# Fitting a nanobody to a helical face of ClpS

The site on ClpS, the bacterial adapter protein of the ATP-dependent Clp protease, posed a problem of mixed chemistry. Its helical surface placed leucine and methionine among acids, a glutamine and a lysine. A nanobody binding there had to cover greasy side chains without leaving their polar neighbours short of water or hydrogen-bonding partners.

Target sequence: MTRKIQNQNSLDGQLSTAEKTETKSPSMYRVVLINDDYTPMDFVVWLIQTVFFKPEEEATLLMLDVHQKGRGICGIYPYDVARTKVMQVKELTQKHEHPLECIMEVET

Starting nanobody: QLQLVESGGGLVQAGGSMRLSCAASGSVGRYVDGWHRQAPGKQRELVAAIYGGATLYDDSVKGRFTISRDNTKNTVYLQMNSLKVEDTAVYYCARFILDGGGRDYWGQGTQVTVSS

The predicted pose of the binder on its target:
Amino acid sequence: MTRKIQNQNSLDGQLSTAEKTETKSPSMYRVVLINDDYTPMDFVVWLIQTVFFKPEEEATLLMLDVHQKGRGICGIYPYDVARTKVMQVKELTQKHEHPLECIMEVET
Amino acid sequence: QLQLVESGGGLVQAGGSMRLSCAASGSVGRYVDGWHRQAPGKQRELVAAIYGGATLYDDSVKGRFTISRDNTKNTVYLQMNSLKVEDTAVYYCARFILDGGGRDYWGQGTQVTVSS
């Protein structure tokens, strides 16, 4: 339904004989790591465990997924949590001087 | 030098089953085993991976393919059920060494052809 569009969309807000306005569930966001050729694999595994609280086996397979597919979803969260996770990754990658990118996208 | 040798490929009708094997000649350290495939004209893609007790599958094969490992034979298997024509590809096993900065080892590939 939604994506990075903006909307106007929907604000059709009309309550004529069309649909009534209703409360919608908040959008959820996927937090995604983007592969690069420079960030060490063991750093990626550690980062996934530290920020996303995944056990070592799951973090290792997720790291491989990122390495092989170019990107991997680390978790799905409400907006504020997703934003916090992205910032935590950025802080750690900057502190350890690695180029690993982390983004968030609306989960569909 | 680590070598990986796939076997078990061939021709199968849609809806059928096939099991691939990948025998490894040795290894040290921590590693992830996986299966990849490359269809004609397409990029190679990860199909399944296994590390410790955890597994990962591409969405296109979930529920149909099962990766497993027999540590006593140093062999990784891919059980493929409910095969579709779209599964036709060369299947490669790979071993990812996690220690020492990482290194990939690849087999030579085995052809899987699914006929309708």

All structures and outcomes here were computed predictions of the binding interface, not measurements. Numbering is sequential along each chain and follows no antibody scheme. Every mutation was made in the nanobody, on the best design so far, which I call the template.

## 1. Ile50 to Leu and Gly52 to His

The variant with Ile50 to Leu and Gly52 to His was predicted to perform on par with the template. In CDR2, position 50 still only grazed target Leu61. His52 settled against target Glu57, but that glutamate lost its hydrogen bond to the binder's Gly53 backbone, possibly an even trade. Neither mutation was kept.

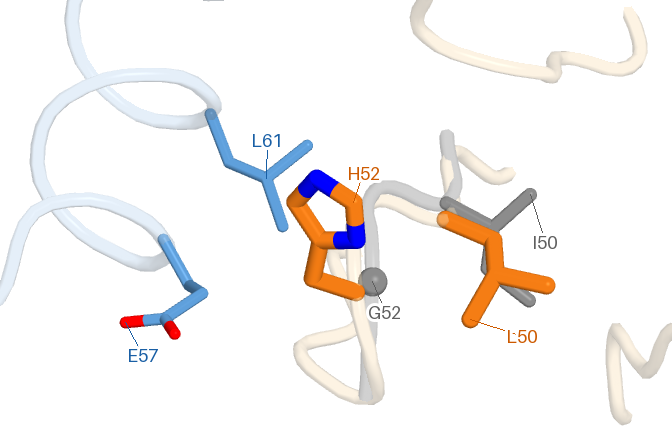
Ile50 to Leu and Gly52 to His near target Glu57 and Leu61, with old side chains gray, new ones orange and target residues blue. Dashes in these pictures mark polar contacts in a single prediction; a bond that most other predictions lack is treated as absent in the text.

## 2. Tyr31 to His

Tyr31 to His was predicted to enhance affinity, and this variant became the template. Neither side chain at this CDR1 position made lasting contact with ClpS. However, binder Val32 now reached target Leu61, and binder Ala54 reached target Glu58, suggesting an indirect effect on how the loops sat.

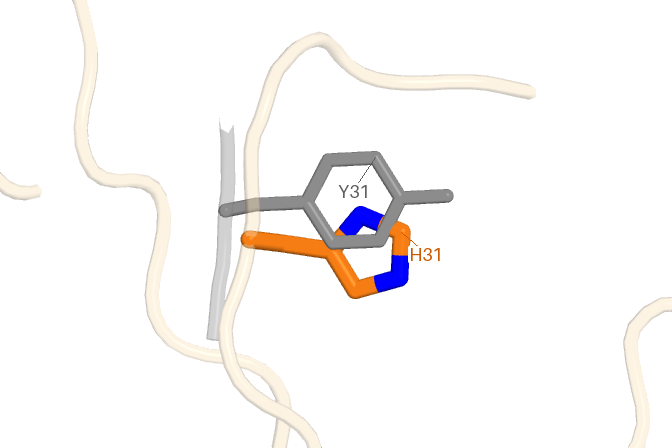
Tyr31 to His, with no target residue near enough to draw.

## 3. Arg30 to Thr

With Arg30 to Thr, the binder was expected to bind about as tightly. The CDR1 arginine had formed a salt bridge with target Glu56, whereas threonine found no stable partner. The bridge apparently added little, as is common when water competes for the charges. Arg30 stayed.

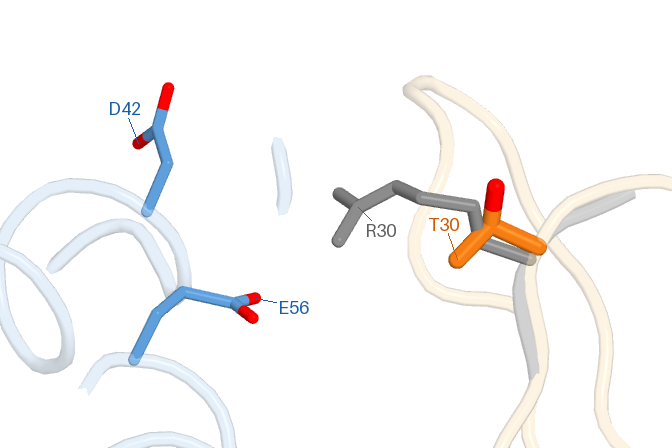
Arg30 to Thr, with target Asp42 and Glu56.

## 4. Phe96 to Tyr

The Phe96 to Tyr variant roughly matched the template in the predictions and was not adopted. Either ring at this CDR3 position rested against target Leu64, although binder Ala54 lost touch with target Glu58. The added hydroxyl seemed to be tolerated without contributing anything.

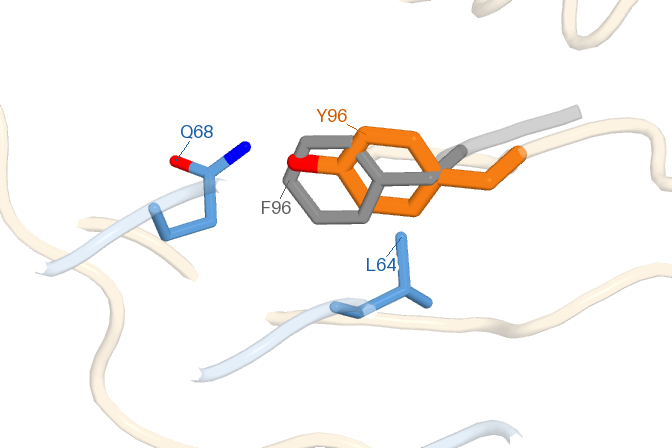
Phe96 to Tyr beside target Leu64 and Gln68.

## 5. Tyr51 to Ile

Tyr51 to Ile was predicted to reduce affinity relative to the template. Isoleucine kept this CDR2 position's contacts with target Glu57, Thr60 and Leu61, but neither touched nor hydrogen-bonded to Glu56. The nanobody also shifted, losing the bond from its Gly53 backbone to target Glu57. A side chain branched so near the backbone may have fitted poorly here.

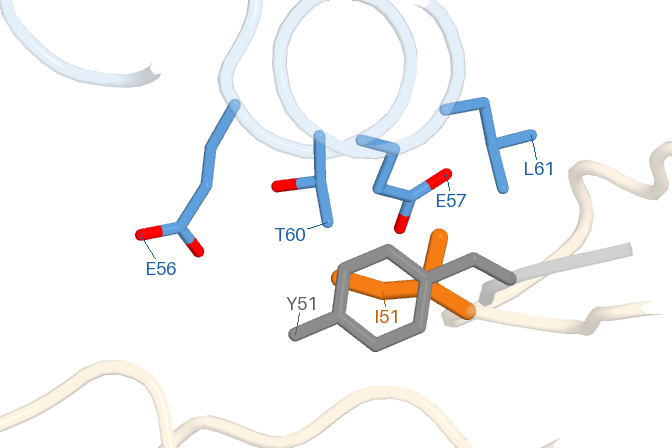
Tyr51 to Ile among target Glu56, Glu57, Thr60 and Leu61.

## 6. Tyr51 to Trp and Leu56 to Ile

With Tyr51 to Trp and Leu56 to Ile, the binder was expected to bind far less tightly. In the template both CDR2 residues touched target Leu61, but the variant could not be placed reliably, so its contacts were unknown. The bulky indole may have crowded the helix, though its effect was not isolated.

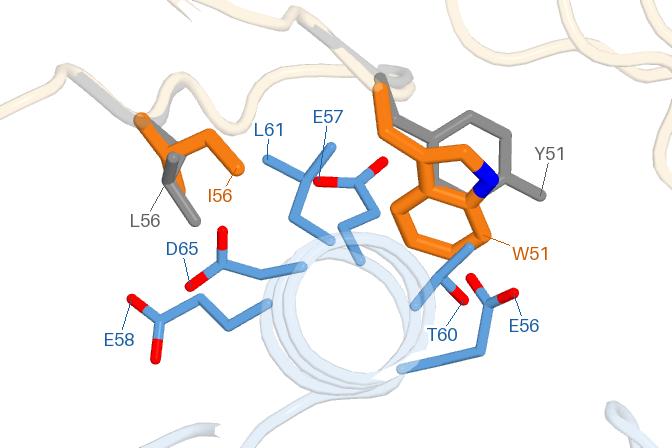
Tyr51 to Trp and Leu56 to Ile, laid onto the template's pose, near target Glu56, Glu57, Leu61 and Asp65.

## 7. Tyr51 to Ile and Ala54 to Asn

The variant combining Tyr51 to Ile with Ala54 to Asn was predicted to perform worse than the template. Asn54 hydrogen-bonded to target Glu57 but gave up Glu58, while Ile51 again lacked tyrosine's hold on target Glu56. The binder moved, losing its Gly53 hydrogen bond and the salt bridge from its Asp58 to target Lys69. The new polar contact did not rescue Ile51.

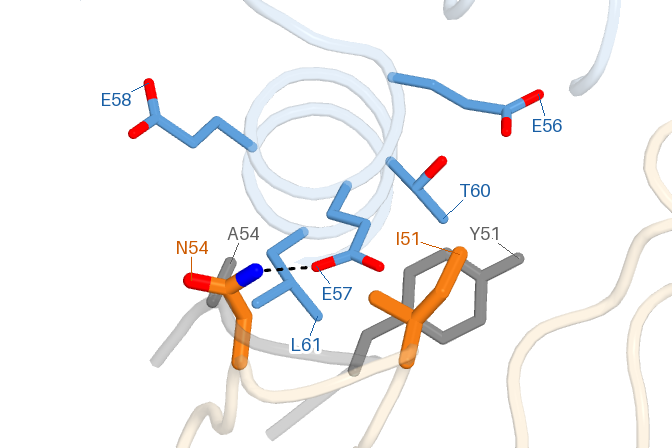
Tyr51 to Ile and Ala54 to Asn, with target Glu56, Glu57, Glu58, Thr60 and Leu61.

## 8. Gly52 to Ser

Gly52 to Ser lowered the predicted affinity. Serine, like glycine, only brushed target Glu57, but binder Val32 left target Leu61, binder Ala54 left target Glu58, and the Gly53 backbone bond disappeared. Serine may have altered the CDR2 turn. The lost bond alone was an incomplete explanation, since the His52 variant had lost it without a net penalty.

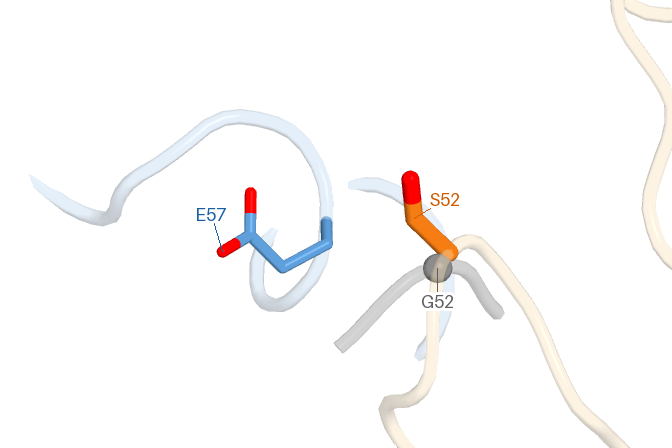
Gly52 to Ser next to target Glu57.

## 9. Ala54 to Val

With Ala54 to Val, weaker binding was expected. Valine stayed against target Glu57 and exchanged Glu58 for Leu61. That hydrophobic pairing looked reasonable, but binder Val32 lost the same leucine and binder Gly53 lost its hydrogen bond. The turn probably sat too close to the helix to take extra bulk comfortably.

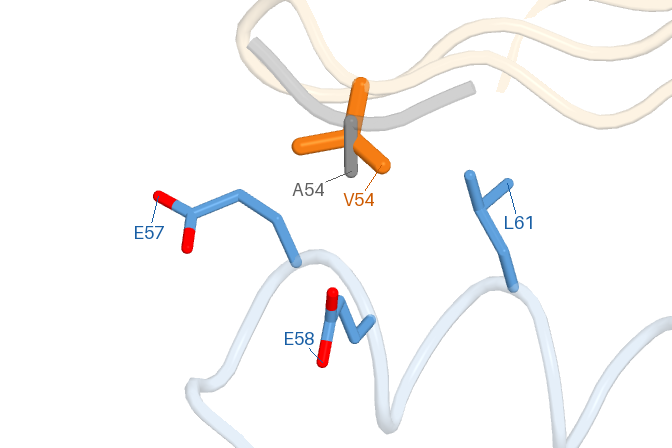
Ala54 to Val facing target Glu57, Glu58 and Leu61.

## 10. Leu56 to Ile

The Leu56 to Ile variant fared worse than the template in the predictions. Both isomers lay against target Leu61 and Asp65, so the contacts did not explain the result. Moving the branch nearer the backbone may have subtly spoiled the fit.

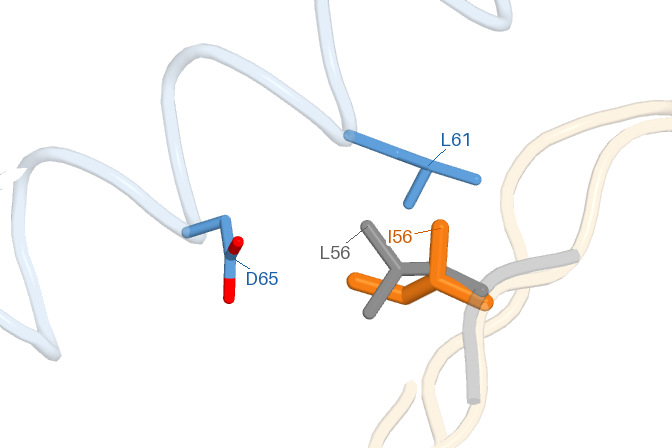
Leu56 to Ile beside target Leu61 and Asp65.

## 11. Leu98 to Ser

Leu98 to Ser was computed to reduce affinity. The CDR3 leucine had leaned on target Thr60, whereas serine made only a glancing contact with target Asp42. Threonine offers a methyl group as well as a hydroxyl, and a short polar side chain probably could not cover it as leucine had.

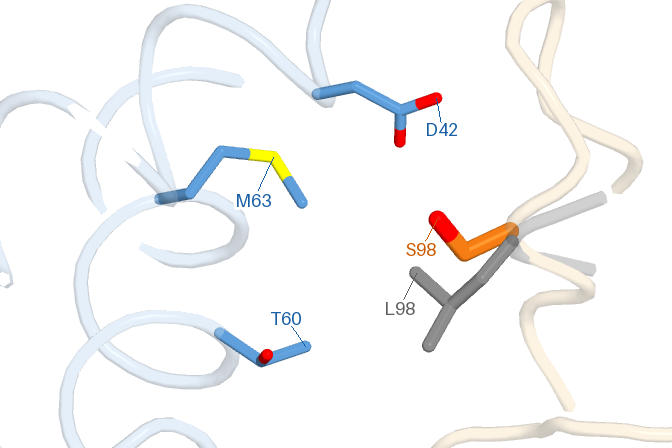
Leu98 to Ser, with target Asp42, Thr60 and Met63.

## 12. Ala54 to His

With Ala54 to His, the binder was expected to bind less tightly. Histidine retained alanine's contacts with target Glu57 and Glu58, yet the binder again lost its Gly53 hydrogen bond and its Val32 contact with target Leu61. Two chemically different replacements had now caused the same losses, pointing to size as the likely problem.

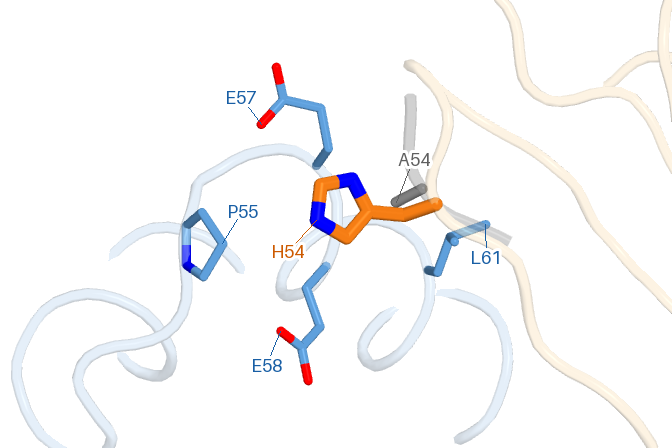
Ala54 to His near target Pro55, Glu57, Glu58 and Leu61.

## 13. Tyr51 to Leu and Leu56 to Ser

The variant with Tyr51 to Leu and Leu56 to Ser was predicted to outperform the template, and both mutations were carried forward. Leu51 gave up target Glu56 but held Glu57, Thr60 and Leu61. Ser56 kept target Leu61 and released Asp65, while the backbone of binder framework residue Leu46 gained a hydrogen bond to target Lys69.

Unlike the Ile51 variants, this one preserved the Gly53 bond. Leucine's shape may have suited the helix, or serine may have been a better neighbour for an aspartate. Neither mutation was tested alone, so neither could be given the credit.

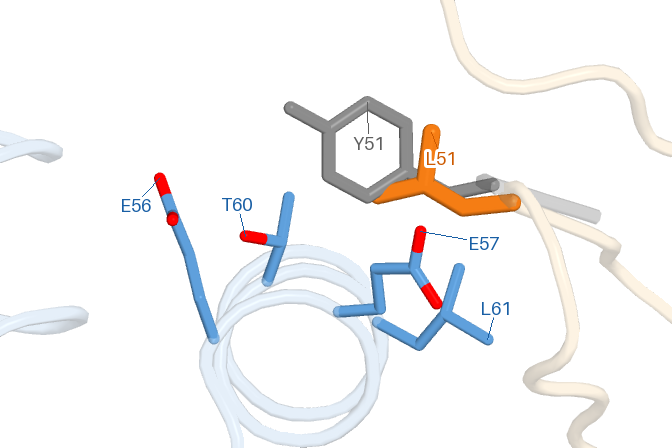
Tyr51 to Leu among target Glu56, Glu57, Thr60 and Leu61.

## 14. Phe96 to Asp

Phe96 to Asp was predicted to reduce affinity sharply. In the new template, the ring lay against target Met41 and Leu64. Aspartate reached neither and only skimmed target Gln68. The likely cost was both the loss of hydrophobic contact and the placing of a charge beside a nonpolar patch.

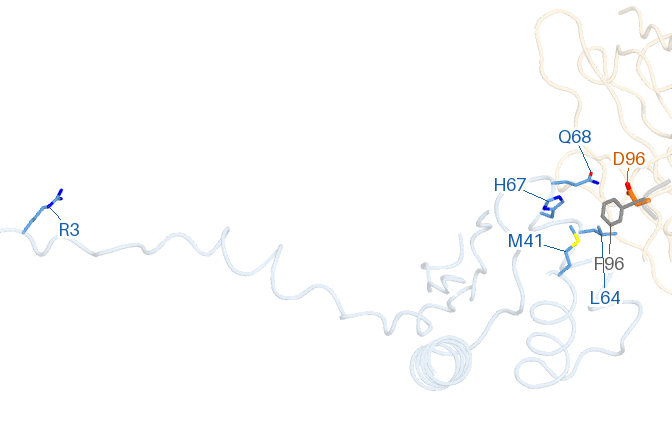
Phe96 to Asp, with target Met41, Leu64, His67 and Gln68.

## 15. Leu51 to Phe

With Leu51 to Phe, binding was expected to be about as tight. The ring kept leucine's partners and added target Glu56. Elsewhere, binder Asp104 gained a hydrogen bond to target His67 and binder Leu46 lost its bond to target Lys69, among other exchanges that apparently cancelled out. Leu51 stayed.

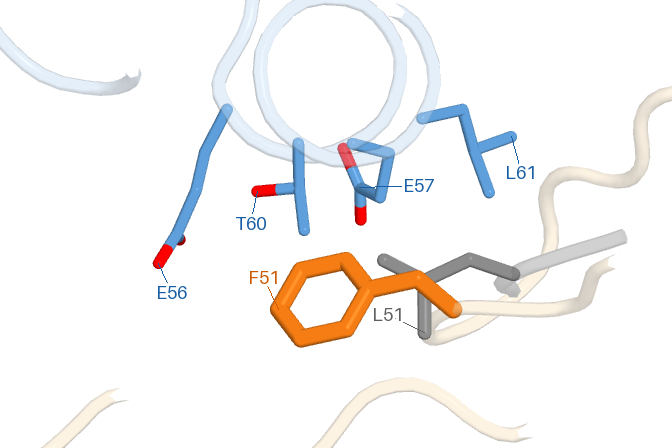
Leu51 to Phe facing target Glu56, Glu57, Thr60 and Leu61.

## 16. Asp99 to Trp

The Asp99 to Trp variant was predicted to perform worse than the template. Aspartate at this CDR3 position had no persistent contact. Tryptophan reached target Thr60, but binder Leu98 lost its place there, suggesting that the indole displaced a better-fitting neighbour.

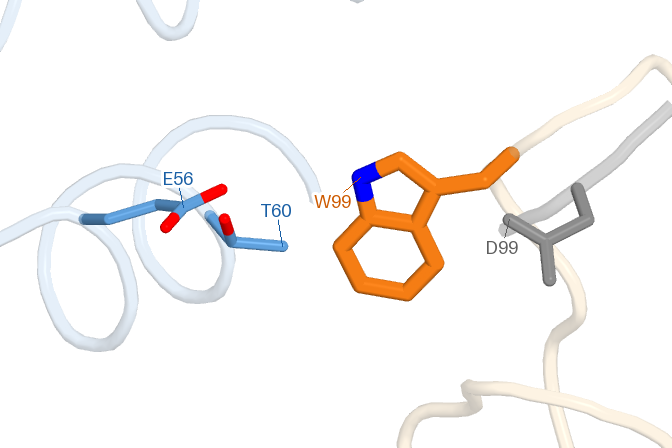
Asp99 to Trp near target Glu56 and Thr60.

## 17. Asp104 to Trp

Asp104 to Trp raised the predicted affinity and entered the template. The CDR3 aspartate had scarcely reached target Gln68. Tryptophan lay against both Leu64 and Gln68 and hydrogen-bonded to the glutamine, while binder Leu46 also gained contact with target Leu64. An indole combines a broad nonpolar face with an NH donor, which plausibly suited this pairing of leucine and amide.

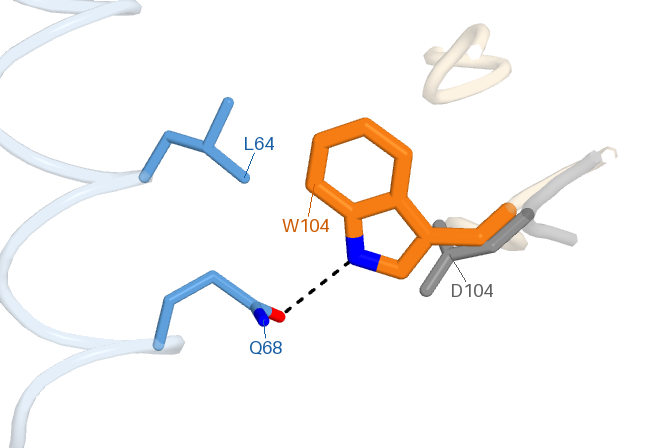
Asp104 to Trp beside target Leu64 and Gln68.

## 18. Leu98 to Glu

With Leu98 to Glu, the binder was expected to hold ClpS less tightly. Contact with target Thr60 became marginal, binder Leu46 lost target Leu64, and binder Phe96 lost target His67. Together with the serine result, this suggested a need for nonpolar bulk at position 98. The acidic surroundings may also have disfavoured another carboxylate.

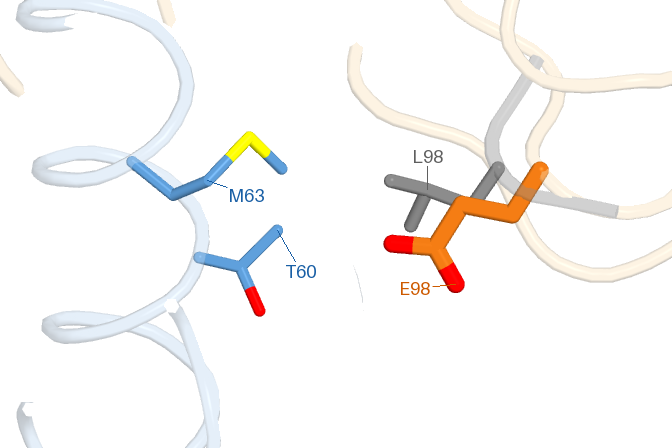
Leu98 to Glu, with target Thr60 and Met63.

## 19. Phe96 to Leu

The Phe96 to Leu variant fell behind the template in the predictions. Phenylalanine had spanned target Met41, Leu64 and His67, while leucine only brushed Met41 and Leu64. Binder Val32 also lost target Leu64, and Trp104 lost its hydrogen bond to target Gln68. Hydrophobicity alone seemed insufficient without the reach and flat face of a ring.

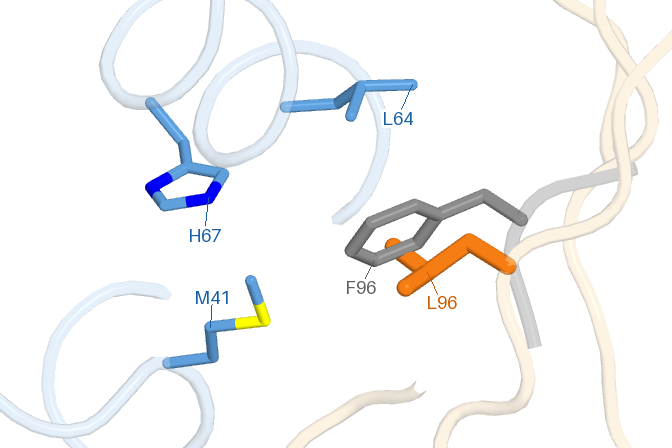
Phe96 to Leu facing target Met41, Leu64 and His67.

## What ClpS wants from a binder

The best design was variant 17, which carried Tyr31 to His, Tyr51 to Leu, Leu56 to Ser and Asp104 to Trp. It was predicted to perform far better than the starting nanobody, with a confidently modelled interface.

Final sequence: QLQLVESGGGLVQAGGSMRLSCAASGSVGRHVDGWHRQAPGKQRELVAAILGGATSYDDSVKGRFTISRDNTKNTVYLQMNSLKVEDTAVYYCARFILDGGGRWYWGQGTQVTVSS

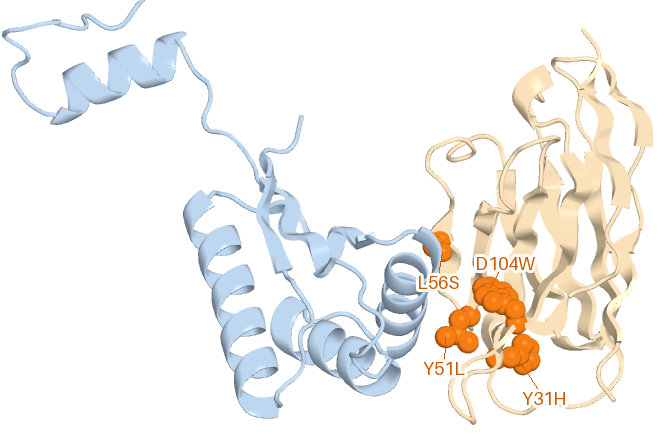
The whole final complex, with the target pale blue, the binder pale orange and side chains that differ from the start as orange spheres.

The predictions favoured aromatic cover around target Leu64. That meant phenylalanine or tyrosine at binder position 96, and tryptophan at 104, where it could also hydrogen-bond to target Gln68. Around target Thr60 and Leu61, they favoured leucine at binder position 98 and leucine or phenylalanine at 51, in combination with serine at 56. Small residues suited the CDR2 turn, especially Ala54, next to the backbone bond from Gly53 to target Glu57. The binder's His31 appeared to help indirectly, while its Arg30 salt bridge was dispensable.

The changes to avoid, by these predictions, were isoleucine at binder position 51 or 56, serine at 52, extra bulk at 54, loss of the ring at 96, polar residues at 98 and tryptophan at 99. Overall, the models favoured side chains that fitted the helix's nonpolar surface while leaving their neighbours' contacts in place.